Target, a Bacteroidota hypoxanthine phosphoribosyltransferase or one domain of it: MLKVKDKEFELYLSERQLRERIQVLGGKLSEDYKSKDPVVLGVLNGAFMFLSDLMKEIDAPLQMAFIKIASYEATRSTGQVKEVIGLSMGIGDRHVIIVEDIVDTGRSMDYLIKKLKEHSPSSISVVSLLLKPEALESDVVVDYVGFEIPNKFVVGYGLDYDGYGRNLKEIYQLK

Starting binder, 70 residues: MTAEEYADRLATAIAEGKIIPGEIVEGLTAEQIREVERYALANPEKTGLTRKQLRRMFRYYRRRAAKLEQ

A model of the two together, with the target as the first chain:
Amino acid sequence: MLKVKDKEFELYLSERQLRERIQVLGGKLSEDYKSKDPVVLGVLNGAFMFLSDLMKEIDAPLQMAFIKIASYEATRSTGQVKEVIGLSMGIGDRHVIIVEDIVDTGRSMDYLIKKLKEHSPSSISVVSLLLKPEALESDVVVDYVGFEIPNKFVVGYGLDYDGYGRNLKEIYQLK
Amino acid sequence: MTAEEYADRLATAIAEGKIIPGEIVEGLTAEQIREVERYALANPEKTGLTRKQLRRMFRYYRRRAAKLEQ
């Protein structure tokens, strides 16, 4: 039983379960990308811990960077504007791998894929540690899934509750 | 394996809290997954999920299968 701020959580995915699954994902990515020299884009903030451990399991040359999706209120007439921040390297004709902590509705991922396509990469694949398949509202397909989870709130291993819990080494589910 | 057998295995995996139920239908075509969905929806109580939750899960599985058929 774990308390984060005002909520109680119970252990859901242990460090051992995470490590074992990430080894499987890393092996698949190693095989699939061994001759492709991919660019791996980790989506901040939540994916940082997953990305770090996943990179240790990919036995192939790659480049990596972090990116972030930011939202701005531009003007009264234009409303909200979204922007990809941190994409400082060229991805034209590259094989791109997006690494996320969780895909639930898929709307952010759908936006990100569309923005990256504007740079004409050779391919875009999505790796997500967690997927809530019952929560999906978009046509996004996650190519490499760590775990399919129910539509319940989780914290730990990069995932936060109100900024807290990202540094927990395991994933906990709201009681 | 028949569509009914796939549906039974998937329902068991969901009910037991297995973390990657989608692997059970991996390799099936979108049309085969529609048939599995029909059987699963006939007995939704075996999963512990509502019909709406099951439909959303199967929608995702069908979309993934369709993408791989490309």
């Amino acid at each position: 039983m774990l308390k984060v701020k005002d909520k109680e959580f119970e252990l859901y995915l242990s460090e051992r379960q995470l490590r074992e699954r990430i080894q499987v994902l890393g092996g698949k990515l190693s095989e699939d990308y061994k001759s492709k020299d991919p660019v791996v884009l980790g989506v901040l903030n939540g994916a940082f811990m997953f990305l770090s451990d996943l990179m240790k399991e990919i036995d192939a040359p790659l480049q990596m960077a972090f990116i972030k999706i930011a939202s701005y209120e531009a003007t009264r007439s234009t409303g909200q504007v979204k922007e990809v921040i941190g994409l400082s390297m060229g991805i034209g004709d590259r094989h791109v791998i997006i690494v996320e902590d969780i895909v639930d509705t898929g709307r952010s991922m759908d936006y990100l894929i569309k923005k990256l396509k504007e740079h004409s990469p050779s391919s875009i694949s999505v790796v997500s540690l967690l997927l809530k398949p019952e929560a999906l509202e978009s046509d996004v397909v996650v190519d490499y899934v760590g775990f399919e989870i129910p539509n319940k709130f989780v914290v730990g291993y990069g995932l936060d509750y109100d900024g807290y819990g990202r540094n927990l080494k395991e994933i906990y589910q709201l009681k | 394996m028949t569509a009914e057998e796939y549906a039974d295995r998937l329902a068991t995996a969901i009910a037991e809290g297995k973390i990657i139920p989608g692997e059970i239908v991996e390799g099936l075509t979108a049309e085969q997954i529609r048939e599995v969905e029909r059987y699963a929806l006939a007995n939704p109580e075996k999963t512990g999920l509502t019909r709406k939750q099951l439909r959303r899960m199967f929608r995702y599985y069908r979309r993934r299968a369709a993408k791989l058929e490309q």

The site comprises the target's strand residues Tyr12 and Leu13 and a largely looped stretch from Leu131 to Asn151, rich in acidic and hydrophobic side chains. The binder meets it with helix 4, the start of helix 2 and the preceding loop. All structures and binding effects here are computed, not measured. Mutations are always in the binder, and the parent is the best design so far.

## Mutant 1

In the binder's loops, Ile19 packs against target Leu13 and Phe147 and shares a backbone hydrogen bond with Glu148, while Glu26 has no lasting contact. What does Ile19→Pro/Glu26→His do?

It is predicted to be beneficial and becomes the parent. Pro19 adds target Tyr12 to its packing partners, the Glu148 backbone bond passes to binder Ile20, and binder Gly17 bonds to Tyr12. His26 stays clear of the target. Proline may stiffen the loop against this hydrophobic patch, though its effect is not isolated.

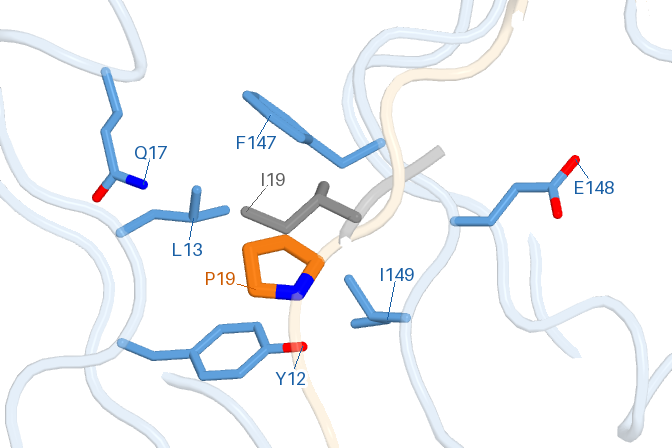
Ile19→Pro beside target Tyr12, Leu13 and Phe147, with the old side chain gray, the new one orange and target residues blue. In every panel, a dashed line is a polar contact in that particular model; the discussion ignores those that don't recur across predictions.

## Mutant 2

Pro19 rests on that patch, and Tyr61 in helix 4 packs and hydrogen-bonds with target Glu148. How does Pro19→Met/Tyr61→Arg fare?

Computed binding falls sharply, and no reliable pose emerges. Losing either proline's rigidity or the aromatic ring could be responsible.

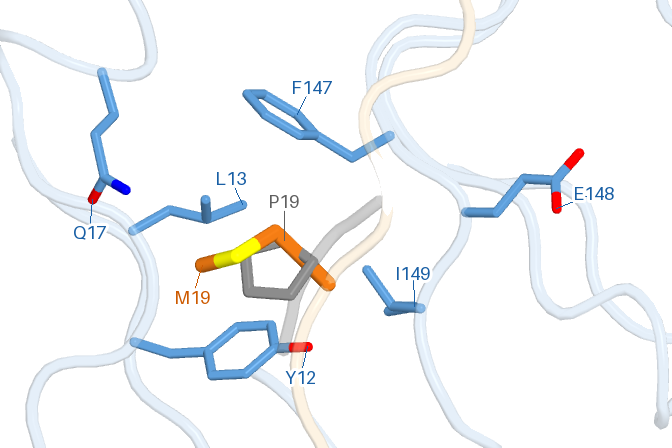
Pro19→Met near target Tyr12, Leu13 and Phe147.

## Mutant 3

Loop residue Lys18 grazes target Tyr12 and Glu148, while Met57 in helix 4 lies against Pro133 and Glu134. What follows from Lys18→Glu/Met57→Lys?

The pair is predicted to be neutral, so the parent stays. Glu18 remains peripheral, Lys57 touches only Glu134, and binder Arg56 lets go of Glu134. Lysine's charge near an acidic residue may offset the lost contacts.

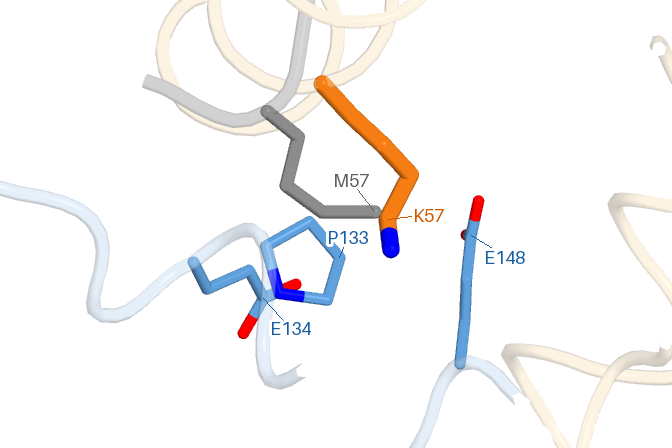
Met57→Lys near target Pro133 and Glu134.

## Mutant 4

In helix 4, Tyr61 engages target Glu148, and Arg64 packs on Val141 and bonds to the backbone of Val142 and Asp143. What is the effect of Tyr61→Leu/Arg64→Glu?

It is expected to reduce affinity greatly, with no dependable pose. Removing the ring and bringing negative charge to an acidic surface are both plausible causes.

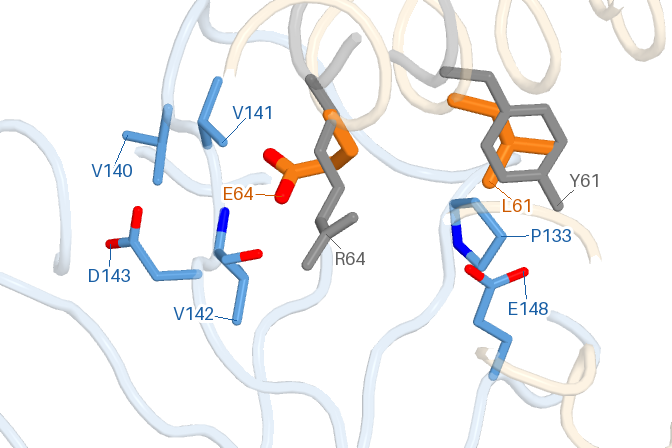
Tyr61→Leu/Arg64→Glu laid onto the parent's pose, near target Val141, Asp143 and Glu148.

## Mutant 5

Loop residue Ile20 holds target Glu148 backbone to backbone. How does Ile20→His compare?

This mutant is predicted to bind more tightly and becomes the parent. His20 keeps that bond, packs on Glu148 and hydrogen-bonds to target Arg21. Elsewhere, binder Arg56 gains a salt bridge to Glu137, while binder Glu23 loses one to Arg21. A polar side chain seems to use hydrogen-bonding partners that isoleucine cannot.

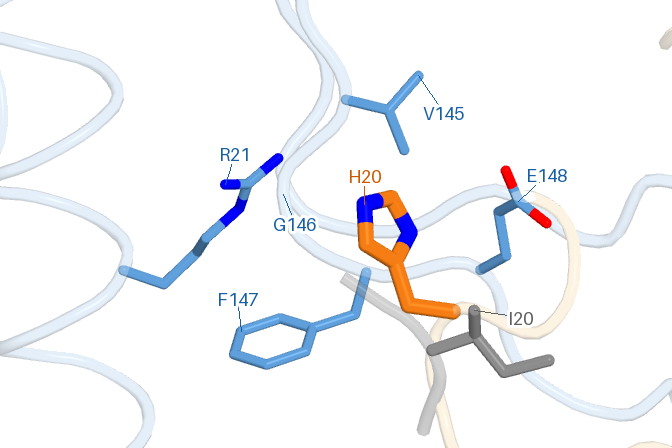
Ile20→His near target Arg21, Phe147 and Glu148.

## Mutant 6

His20 contacts target Arg21 and Glu148, and Tyr61 still bonds to Glu148. What happens with His20→Asn/Tyr61→Phe?

Computed binding goes up substantially, making this the parent. Asn20 gives up Arg21 but hydrogen-bonds to the backbone of target Gly146 and Glu148 and packs on Phe147. Phe61 only brushes Glu148, and binder Tyr60 gains contact with Pro133. Asparagine's short amide may fit the exposed backbone well, and the tyrosine hydroxyl appears dispensable, but the credit cannot be divided.

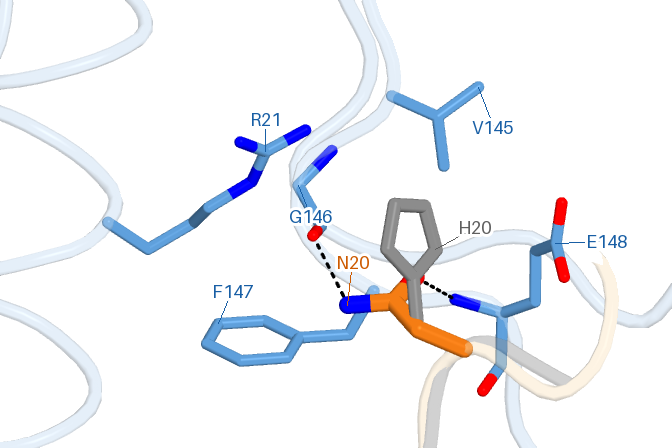
His20→Asn beside target Gly146, Phe147 and Glu148.

## Mutant 7

Loop residue Gly17 bonds through its backbone to target Tyr12. Arg56 in helix 4 packs on Glu134 and Ala135 and pairs with Glu137. What does Gly17→Leu/Arg56→Gly do?

It is predicted to be strongly deleterious. The binder shifts: Leu17 meets target Tyr12 and Phe147, binder Pro19 leaves Leu13 and Phe147, and Gly56 hardly reaches the target. Leucine may displace the loop, while glycine forfeits the salt bridge and may weaken the helix.

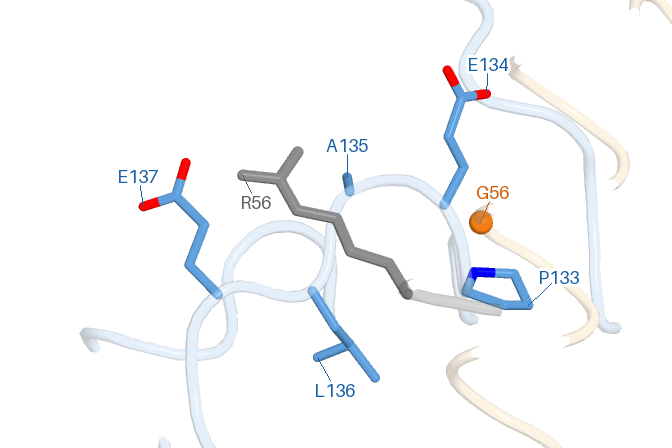
Arg56→Gly near target Glu134, Ala135 and Glu137.

## Mutant 8

Lys18 skims target Tyr12 and Glu148, and Val25 in helix 2 has no stable target contact. How does Lys18→Arg/Val25→Ile fare?

Computed binding is about the same, and neither mutation is kept. The contacts at both positions are unchanged, as might be expected of conservative swaps away from the interface's core.

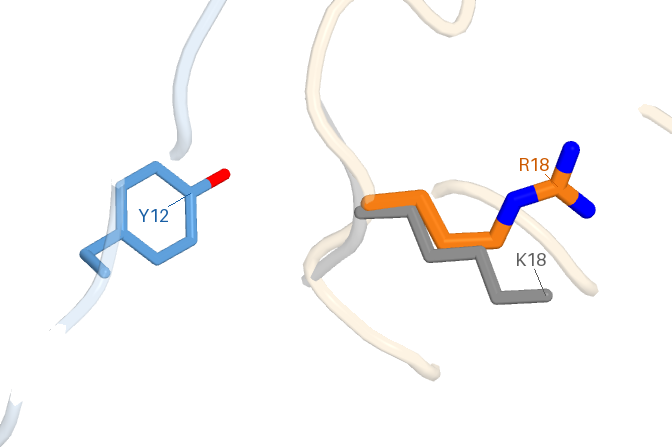
Lys18→Arg near target Tyr12.

## Mutant 9

Lys18 sits at the rim, and in this parent Arg64 only lightly touches target Val141 and Glu148. What comes of Lys18→Arg/Arg64→Tyr?

The predicted effect is neutral, and the parent stands. Arg18 stays marginal, Tyr64 makes no persistent contact, and binder Tyr60 switches its hydrogen bond from target Val142 to Glu148. Arg64 apparently contributes little by now.

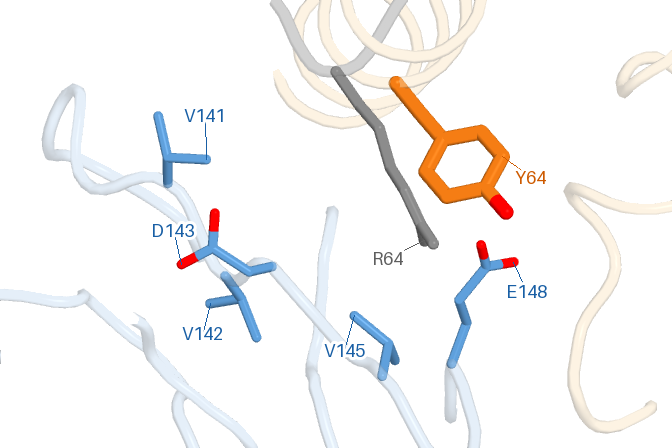
Arg64→Tyr near target Val141 and Glu148.

## Mutant 10

With Arg64 just grazing target Val141 and Glu148, what does Arg64→Lys do alone?

It is expected to leave affinity essentially unchanged and is not adopted. Lys64 brushes the same residues plus Val145, probably too lightly to matter.

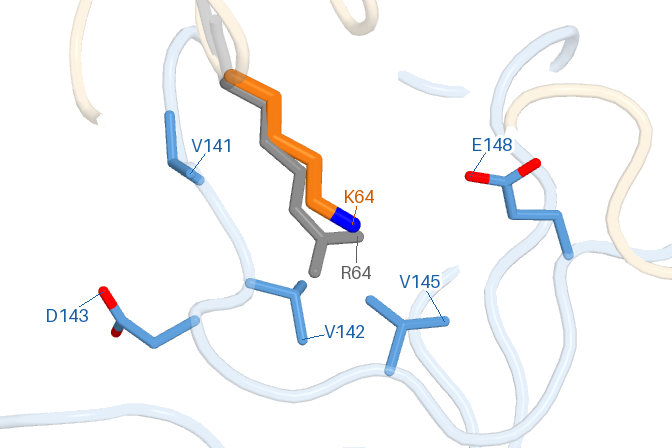
Arg64→Lys near target Val141, Val145 and Glu148.

## Mutant 11

Gly22 in helix 2 makes a backbone hydrogen bond to target Glu148, and Arg56 spans Glu134, Ala135 and Glu137. What is the effect of Gly22→Glu/Arg56→Asn?

The mutant is predicted to bind much more weakly. Glu22 keeps the bond but puts its negative charge next to Glu148. Asn56 contacts only Glu134, and binder Arg59 loses its salt bridge to Asp139. Repulsion and lost ion pairs could both contribute.

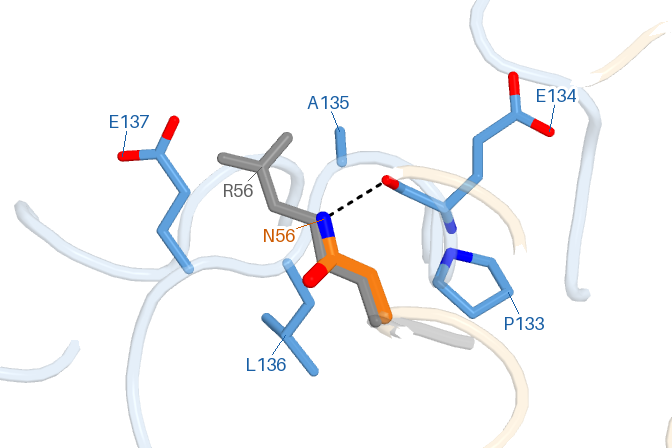
Arg56→Asn near target Glu134, Ala135 and Glu137.

## Mutant 12

Arg59 in helix 4 forms a salt bridge with target Asp139. How does Arg59→Lys compare?

It is predicted to be neutral, so the parent remains. Lys59 makes the same bridge, suggesting that either positive side chain serves.

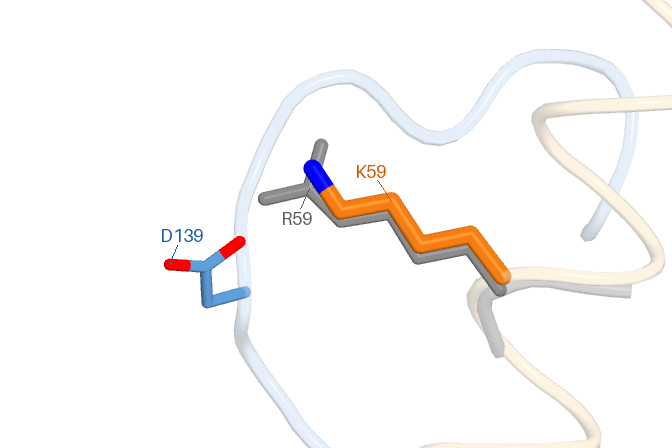
Arg59→Lys near target Asp139.

## Mutant 13

Glu23 in helix 2 scarcely touches target Glu148, while Arg56 packs on Glu134 and Ala135 and bridges to Glu137. What follows from Glu23→Val/Arg56→Glu?

Computed binding goes down. Val23 has no regular contact, Glu56 retains only the packing on Glu134, and binder Tyr60 loses its bond to Val142. The missing Glu137 bridge, shared with mutants 7 and 11, is a likely cause, though each carries a second mutation.

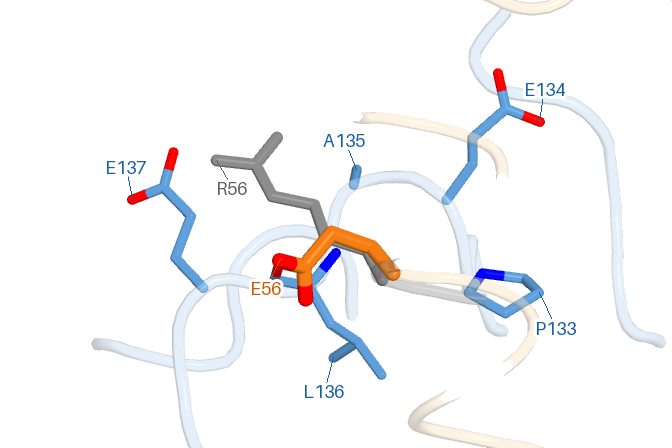
Arg56→Glu near target Glu134 and Glu137.

## Mutant 14

In helix 4, Phe61 is in slight contact with target Glu148, and Arg63 packs and pairs with Asp139. What does Phe61→Glu/Arg63→His do?

It is expected to reduce affinity severely, and no trustworthy pose results. Glutamate replaces a ring with negative charge near Glu148, and the shorter, mostly uncharged histidine probably cannot sustain the salt bridge. Either could explain the drop.

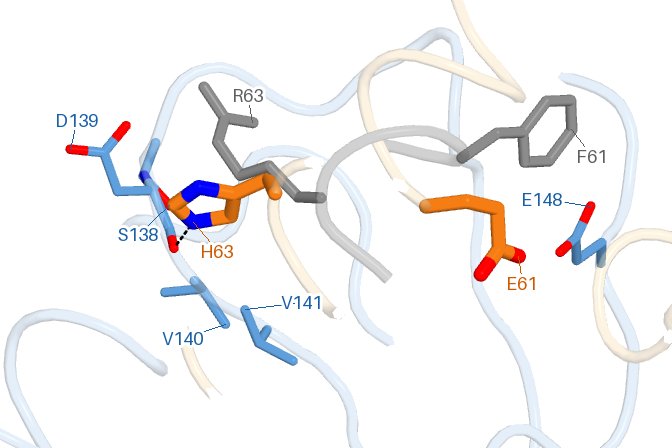
Phe61→Glu/Arg63→His near target Asp139 and Glu148.

## Mutant 15

Lys18 lies at the edge by target Tyr12 and Glu148, and Pro21 in helix 2 packs against Glu148. How does Lys18→Glu/Pro21→Phe fare?

The pair is predicted to be highly deleterious. Glu18 stays peripheral, while Phe21 spreads over target Pro133, Glu148, Ile149 and Pro150, and binder Tyr60 loses Pro133 and its bond to Val142. Since Lys18→Glu appeared in neutral mutant 3, phenylalanine is the likelier cause, perhaps by crowding Tyr60 or removing a proline that helps start the helix.

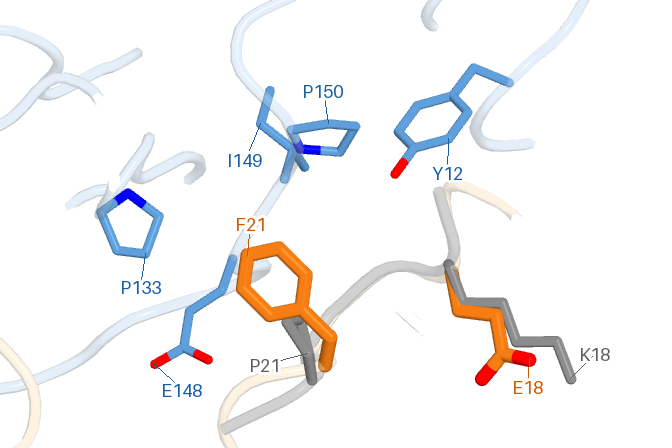
Lys18→Glu/Pro21→Phe near target Tyr12, Pro133, Glu148 and Pro150.

## What the target wants

The best design is mutant 6, which differs from the start by Ile19→Pro/Ile20→Asn/Glu26→His/Tyr61→Phe and is predicted to bind far more tightly.

Its sequence: MTAEEYADRLATAIAEGKPNPGEIVHGLTAEQIREVERYALANPEKTGLTRKQLRRMFRYFRRRAAKLEQ

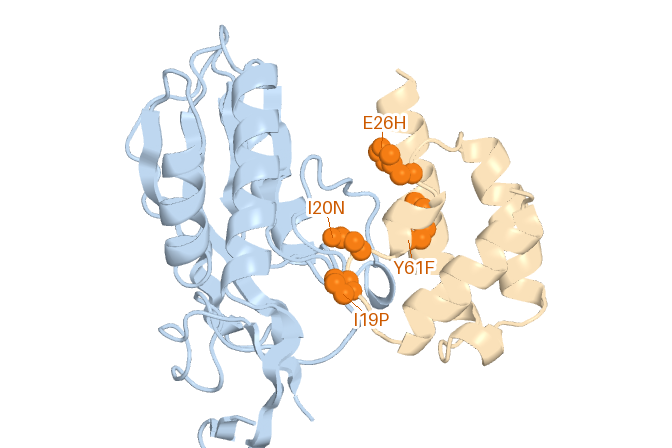
The final complex, target pale blue and binder pale orange, with side chains that differ from the start as orange spheres.

The predictions favor compact residues in and just after the binder's loop: Pro19 on target Tyr12, Leu13 and Phe147, Asn20 bonding to the backbone of Gly146 and Glu148, and Gly17, Pro21 and Gly22 left in place.

On helix 4, they favor long, positive side chains facing the target's acids: Arg56 for Glu137, Arg or Lys at 59 and Arg63 for Asp139, and the unvaried Lys67 for Asp143. Binder Tyr60, also never mutated, covers target Leu131, Pro133, Leu136 and Val141. Position 61 appears to need an aromatic ring, perhaps to support the binder itself, though it was never changed alone.

Binder positions 18, 25, 57 and 64 tolerate some substitutions. The predictions argue against bulk at 17 or 21, negative charge beside target Glu148, and giving up the helix 4 salt bridges.